# Shaping a minibinder against an HTH ArsR-type domain

The target's only tryptophan sat on a strand just past a short turn, at one side of the binding site. The site ran from that hairpin across neighboring helices, which presented a proline, a histidine and several arginines. The target was an HTH ArsR-type domain-containing protein, and the binder was a 93-residue minibinder. Nothing here was tested at the bench: all structures and effects on binding were a model's predictions.

Target sequence: MALTEGPLDLDRAGRLAGTFKALGDPVRLRLLSMIASAADGEICVCDLTEAFSLTGPTISHHLRILREAGLVHGTRRGTWVYYRALPAELTRLAGVLVADRAALTPA

Starting binder: GGKRVKLPEEKAEKILEEILEYLAEENGLEPEEVDPHLFNDETSASLILATPLDFDPEDIAEIFEKHGFKVEEKVEAFPEYNAAYVYFFVLEQ

This is the structural model for those sequences.
């Protein structure tokens, strides 16, 4: 439901705000971008740490924030975790921000 | 104080499985609650767990010691997110 379709209630505003807060960080945006654009549809946490030259704990914290916001999913294979973006949630968030031209055009 | 070392791959998988089993059986913690990441590169290994207050890090350290590895524990908090992580850095004996 786009913002232009009607006022948000408090509960939905709280959940949306939490998700946008998870995205409101340059490292997390870059992580999400790398995960979402991964050629095989998923990427190992080891490749994420290498690309950022960040420590494992720092990457783990950021990935947990993205996962708890419903933006990524991790699958453990052996000792490694592979991450993929959740396209339904990303599409839903895009839909919230898309302005309907009809809603913005005077009657 | 010791030198940080990598884990042999077979040991790393076995140790992680035992830690996850311990957390599930003794603490009722599923992997998604502790969000485990084991980093095992050419020179060093570390395990990162999100810390619910319901497990004792010393019990995790004992699992590493059973397999012949000492660990150094460190805690880092992120108060804005009400989150904390315990890190186990693997050391040579």
């Amino acid at each position: 439901m786009a913002l232009t379709e009607g006022p948000l209630d408090l509960d939905r505003a709280g959940r949306l705000a939490g998700t946008f807060k998870a995205l409101g960080d340059p490292v997390r945006l870059r992580l999400l971008s790398m995960i979402a654009s991964a050629a095989d549809g998923e990427i190992c946490v080891c490749d994420l740490t290498e690309a950022f030259s960040l420590t494992g704990p720092t990457i783990s914290h950021h990935l947990r924030i993205l996962r708890e916001a419903g933006l990524v999913h991790g699958t453990r294979r052996g000792t490694w975790v592979y991450y993929r973006a959740l396209p339904a949630e990303l599409t839903r968030l895009a839909g919230v921000l898309v302005a309907d031209r009809a809603a913005l055009t005077p009657a | 104080g010791g030198k940080r070392v990598k884990l042999p791959e077979e040991k790393a998988e076995k140790i992680l499985e035992e830690i996850l089993e311990y957390l599930a059986e003794e603490n009722g913690l599923e992997p998604e609650e502790v969000d485990p990441h084991l980093f095992n590169d050419e020179t060093s290994a570390s395990l990162i767990l999100a810390t619910p207050l319901d497990f004792d890090p010393e019990d995790i350290a004992e699992i590493f010691e059973k397999h012949g590895f000492k660990v150094e524990e460190k805690v880092e908090a992120f108060p804005e997110y009400n989150a904390a992580y315990v890190y186990f850095f693997v050391l040579e004996q």

Every mutation was in the binder, and each variant was compared with the current lead, initially the starting design.

## The binder's first helix and first strand

E13Q made predicted binding much weaker. Binder E13, in helix 1, had rested against target T79 in the hairpin turn, and with glutamine the model could not place the binder reliably. Glutamine keeps roughly the shape of glutamate but lacks its charge, so the negative charge may have mattered near this arginine-rich site. The starting design remained the current lead.

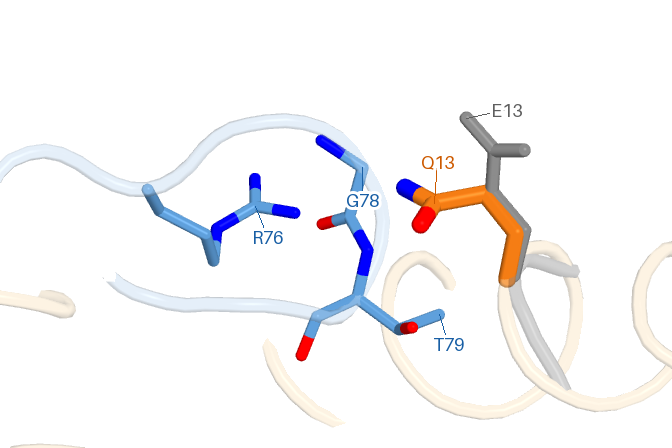
E13Q laid onto the earlier design's pose, with the old side chain in gray, the new one in orange and target R76, G78 and T79 in blue. Here and below, any dashes link polar atoms that lie close in one sampled model; the text counts only contacts that most of the models share.

H37L gave a predicted loss. From strand 1, binder H37 had nestled against target V45, S60 and V81 while hydrogen bonding to S60 and Y83. The leucine variant had no dependable binding geometry. Leucine can fill space but cannot make side-chain hydrogen bonds, which suggested that this partly polar pocket needed more than hydrophobic bulk.

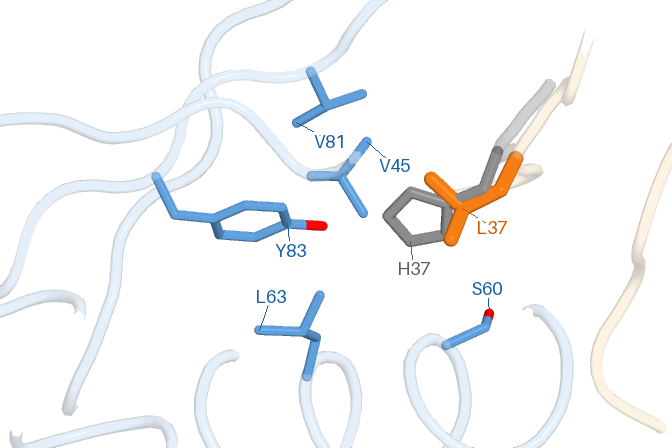
H37L among target V45, S60, L63, V81 and Y83.

With E17K, predicted binding was far weaker. Binder E17 in helix 1 had made no consistent contact with the target, and the variant's placement was uncertain, so direct contacts did not explain the result. One possibility was that reversing the charge brought repulsion from nearby target R76.

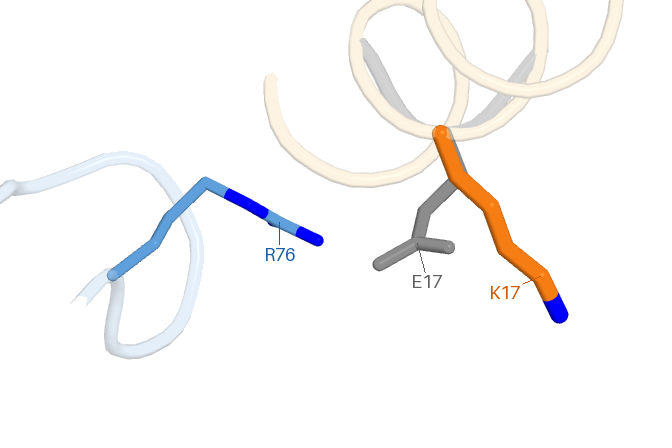
E17K overlaid on the earlier design's pose, near target R76.

## The binder's phenylalanines and leucines

F78S weakened predicted binding. The ring of binder F78, on strand 3, had lain against target H61, whereas the serine variant did not settle into a convincing complex. A small hydroxyl side chain probably could not replace the broad surface that phenylalanine offered the histidine.

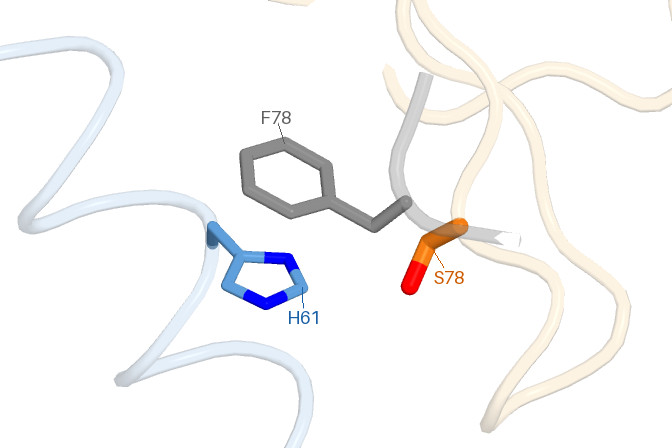
F78S beside target H61.

The F69L variant came out as a predicted loss. Binder F69 sat in a loop with no persistent target contact, yet leucine there left the docking in doubt. The interface offered no explanation, although the larger ring may have supported the binder's own fold.

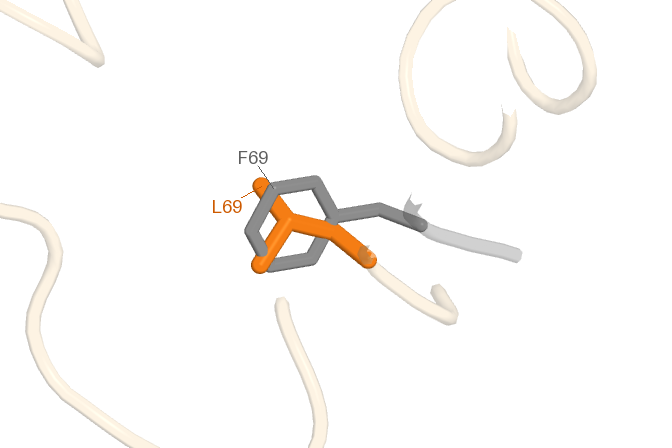
F69L, with no target residue close enough to be drawn.

L20H brought a large predicted loss. Binder L20, in helix 1, had leaned on target R76, and no trustworthy arrangement emerged with histidine. Arginine has a hydrocarbon stem that leucine can cover, and a rigid, more polar ring may have suited that surface poorly.

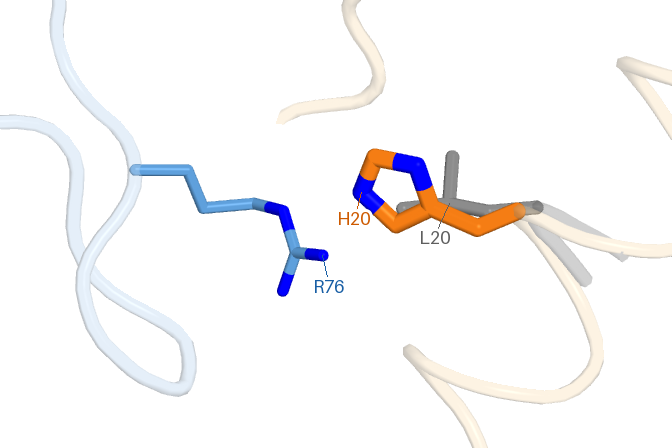
L20H laid onto the earlier design's pose, next to target R76.

Predicted binding was much weaker with F39Q. Binder F39 had reached from strand 1 to target V45, T49 and G56, but the glutamine variant could not be positioned with confidence. Valine, the threonine methyl group and the exposed backbone of glycine make a natural seat for a flat hydrophobic ring. A flexible amide presumably filled it less well.

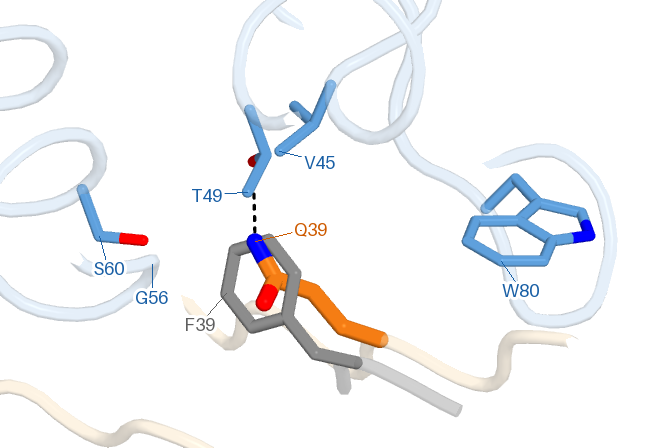
F39Q with target V45, T49, G56, S60 and W80.

L38H led to weaker predicted binding. Binder L38 on strand 1 had touched target T79, and its replacement left the binding mode unresolved. Leucine's nonpolar surface was plausibly a better partner for the hairpin than a polar imidazole. None of the mutations so far was carried forward.

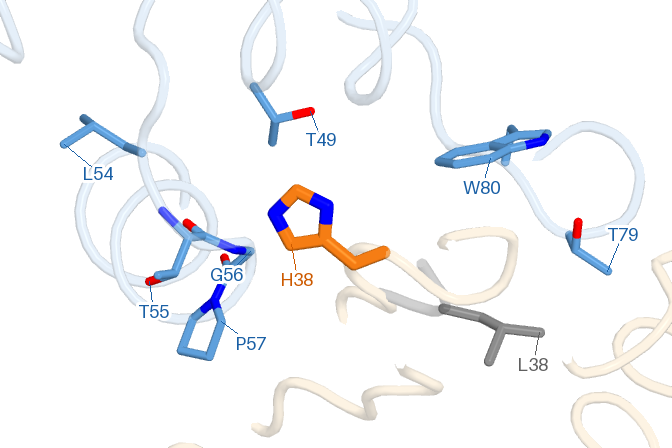
L38H superimposed on the earlier design's pose, with target residues including T49, P57, T79 and W80.

## Around the target's hairpin turn

P36W left predicted binding about the same. Binder P36, in a loop, had only grazed target V81, while tryptophan lay against R76, T79 and V81. Elsewhere, binder H37 gained contact with target L63, binder F39 with target I59, and binder I48 with target G56. However, binder L20 lost target R76 and binder A50 lost target R64. The gains and losses may have canceled, a reminder that filling a gap can disturb contacts elsewhere. The mutation was not kept.

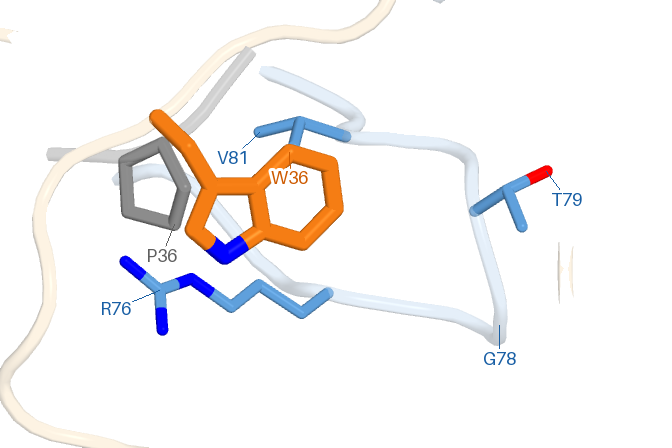
P36W beside target R76, G78, T79 and V81.

For L16F, the result was a predicted loss, and the current lead stayed in place. Binder L16 had met target T79 from helix 1, and the phenylalanine variant had no well-defined position on the target. Both side chains are hydrophobic, so size or shape seemed the likelier problem.

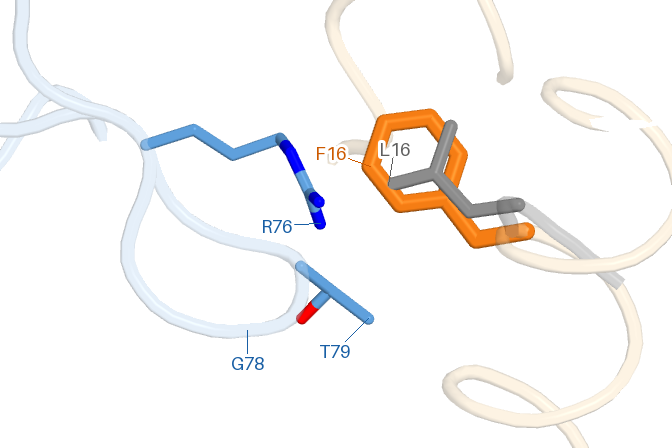
L16F near target R76, G78 and T79.

## Along the target helix bearing P57 and H61

I48V made predicted binding stronger. Binder I48, on strand 2, had contacted target P57, and valine touched both G56 and P57. Binder E76 also came into contact with target P57. Valine keeps isoleucine's branching with one carbon fewer, which may have let the binder's sheet sit more snugly against the start of this helix. This variant became the current lead.

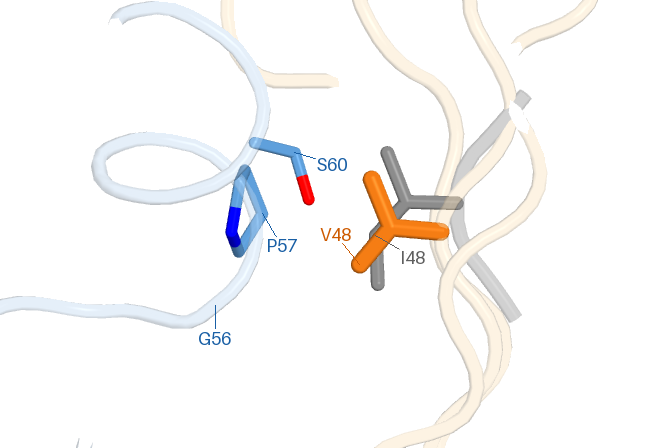
I48V facing target G56, P57 and S60.

Adding A83T produced a predicted loss, so it was dropped. Binder A83 on strand 4 had just brushed target H61, and threonine made similarly faint contact with target R64. The clearer changes were elsewhere: binder Y81 lost its hydrogen bond to target R28, and binder D35 and E76 lost their packing against target R64 and P57, respectively. The bulkier, branched side chain may have nudged the sheet out of position.

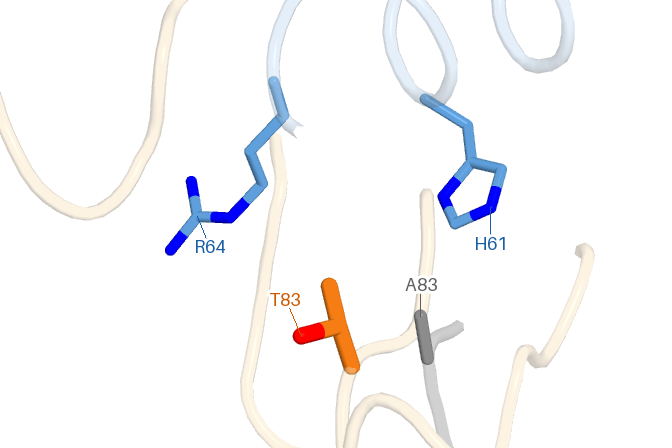
A83T near target H61 and R64.

F78T caused a large predicted loss. In the current lead, binder F78 had spanned target P57, T58 and H61, while threonine yielded no reliable complex. As with serine, a short polar side chain apparently could not cover this stretch of helix. Phenylalanine was retained.

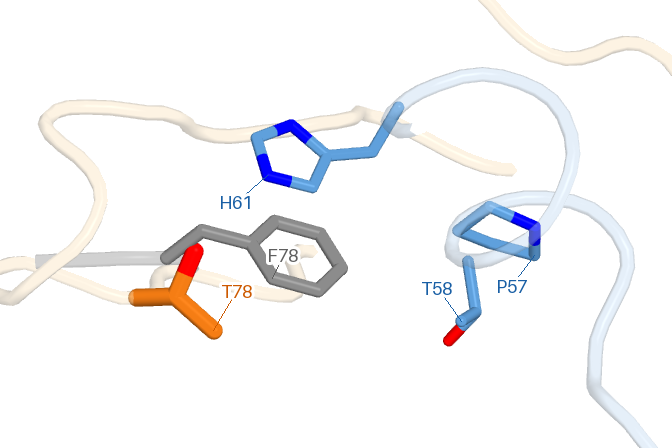
F78T laid onto the earlier design's pose, with target P57, T58 and H61.

Y87E was a predicted gain. Binder Y87 on strand 4 had rested on target P57, and glutamate kept that contact. Binder L38 moved from target T79 to W80, binder N40 also met W80, and binder F39 reached target I59. Meanwhile, packing was lost between binder L20 and target R76, and between binder D35 and target R64. Removing the bulky ring may have allowed a better overall fit, and the added negative charge may have suited the basic site, though this variant could not separate the two effects. Y87E joined I48V in the current lead.

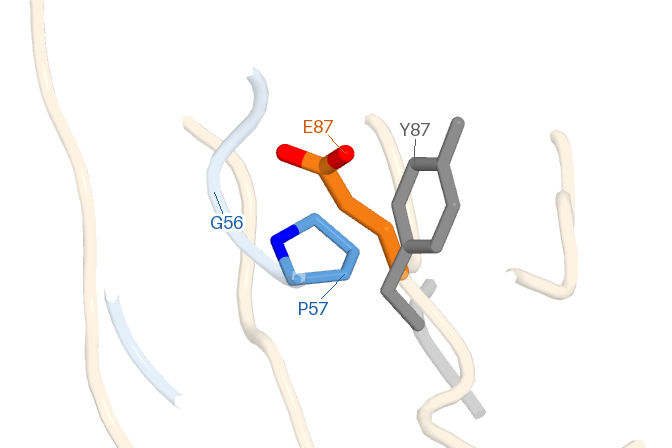
Y87E beside target G56 and P57.

## Facing target W80 and H61

With N40Q, predicted binding was stronger. Binder N40 on strand 1 had sat against target W80, whereas glutamine only skimmed it. The mutation kept the amide and lengthened the side chain by one carbon, but the lighter contact did not explain the gain. It was carried forward with I48V and Y87E.

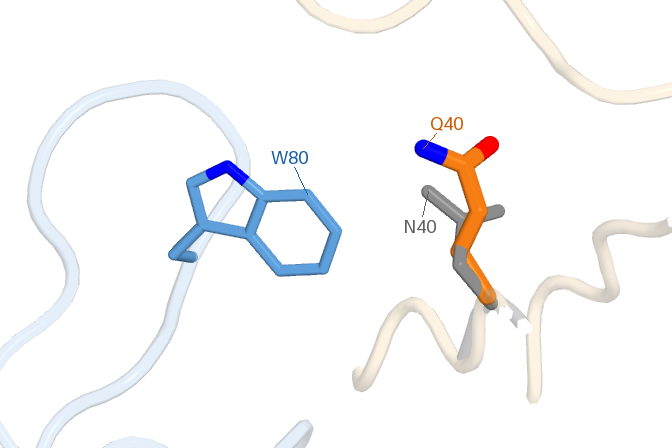
N40Q next to target W80.

L38D made predicted binding far weaker and was not kept. Binder L38 had pressed against target W80, but aspartate made only glancing contact with T79, W80 and V81, and the binder shifted on the target. Target R64 lost both its hydrogen bond to the backbone of binder E33 and its salt bridge with binder D35, while binder H37 came away from target V45. Together with L38H, this suggested that position 38 needed a nonpolar side chain, even against a positively charged site.

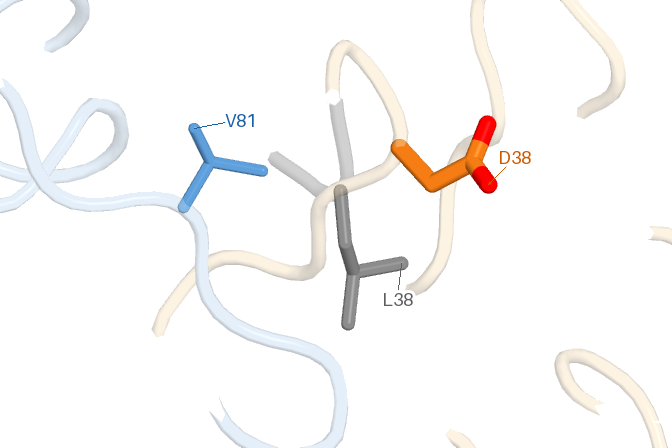
L38D near target V81, with the old binder laid onto the new pose.

F78H resulted in a predicted loss, leaving the current lead unchanged. Binder F78 had covered target P57, T58 and H61, while histidine contacted only H61, to which it also hydrogen bonded. Binder E13 lost contact with target G78, and target R64 lost its backbone hydrogen bond with binder E33 and its salt bridge with binder D35. The new hydrogen bond seemingly did not make up for phenylalanine's wider nonpolar coverage.

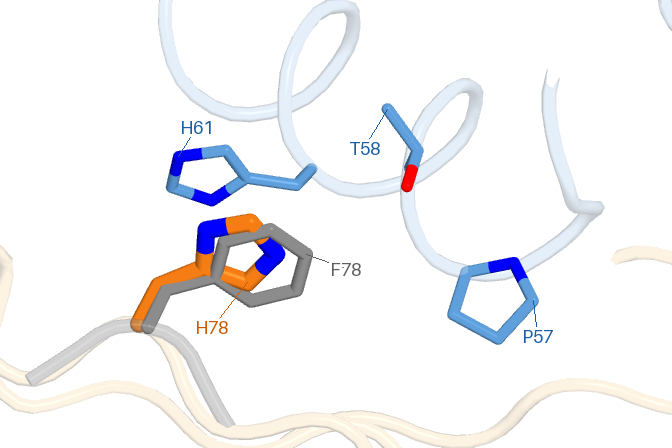
F78H with target P57, T58 and H61.

## The interface as a whole

The best design overall carried N40Q, I48V and Y87E. Its predicted binding was far stronger than that of the starting design, and its interface was modelled with confidence.

Final binder: GGKRVKLPEEKAEKILEEILEYLAEENGLEPEEVDPHLFQDETSASLVLATPLDFDPEDIAEIFEKHGFKVEEKVEAFPEYNAAYVEFFVLEQ

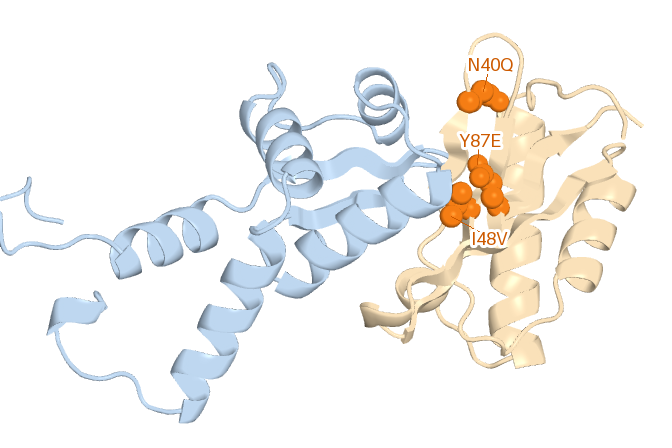
The final complex, with the target in pale blue, the binder in pale orange and the side chains that differ from the start as orange spheres.

The predictions favored a binder anchored by rings matched to their surroundings. Binder H37 suited the pocket at target V45 and V81, where it could hydrogen bond to S60 and Y83. Phenylalanine was preferred at binder position 39, against target V45, T49, G56 and I59, and at position 78, across target P57, T58 and H61. Binder Y81 and Y85 also flanked target H61, and binder E76 hydrogen bonded to target T55 and T58, although those binder positions were never varied.

Near target P57, the predictions favored trimming the binder to valine at 48 and glutamate at 87. Toward the hairpin, they favored leucine at binder positions 16, 20 and 38 and glutamine at 40, with L38 resting on target W80. Acidic residues appeared useful in particular places: binder E13 and E17 were preferred to their replacements, and binder D35 formed salt bridges with target R64 and R67.

The changes to avoid, on these predictions, were polar replacements for the binder's contacting leucines and phenylalanines, a purely hydrophobic residue at 37, extra bulk at 16 or 83, and loss of negative charge at 13 or 17. Positions without a steady target contact also deserved care, since mutations at binder E17 and F69 both weakened predicted binding.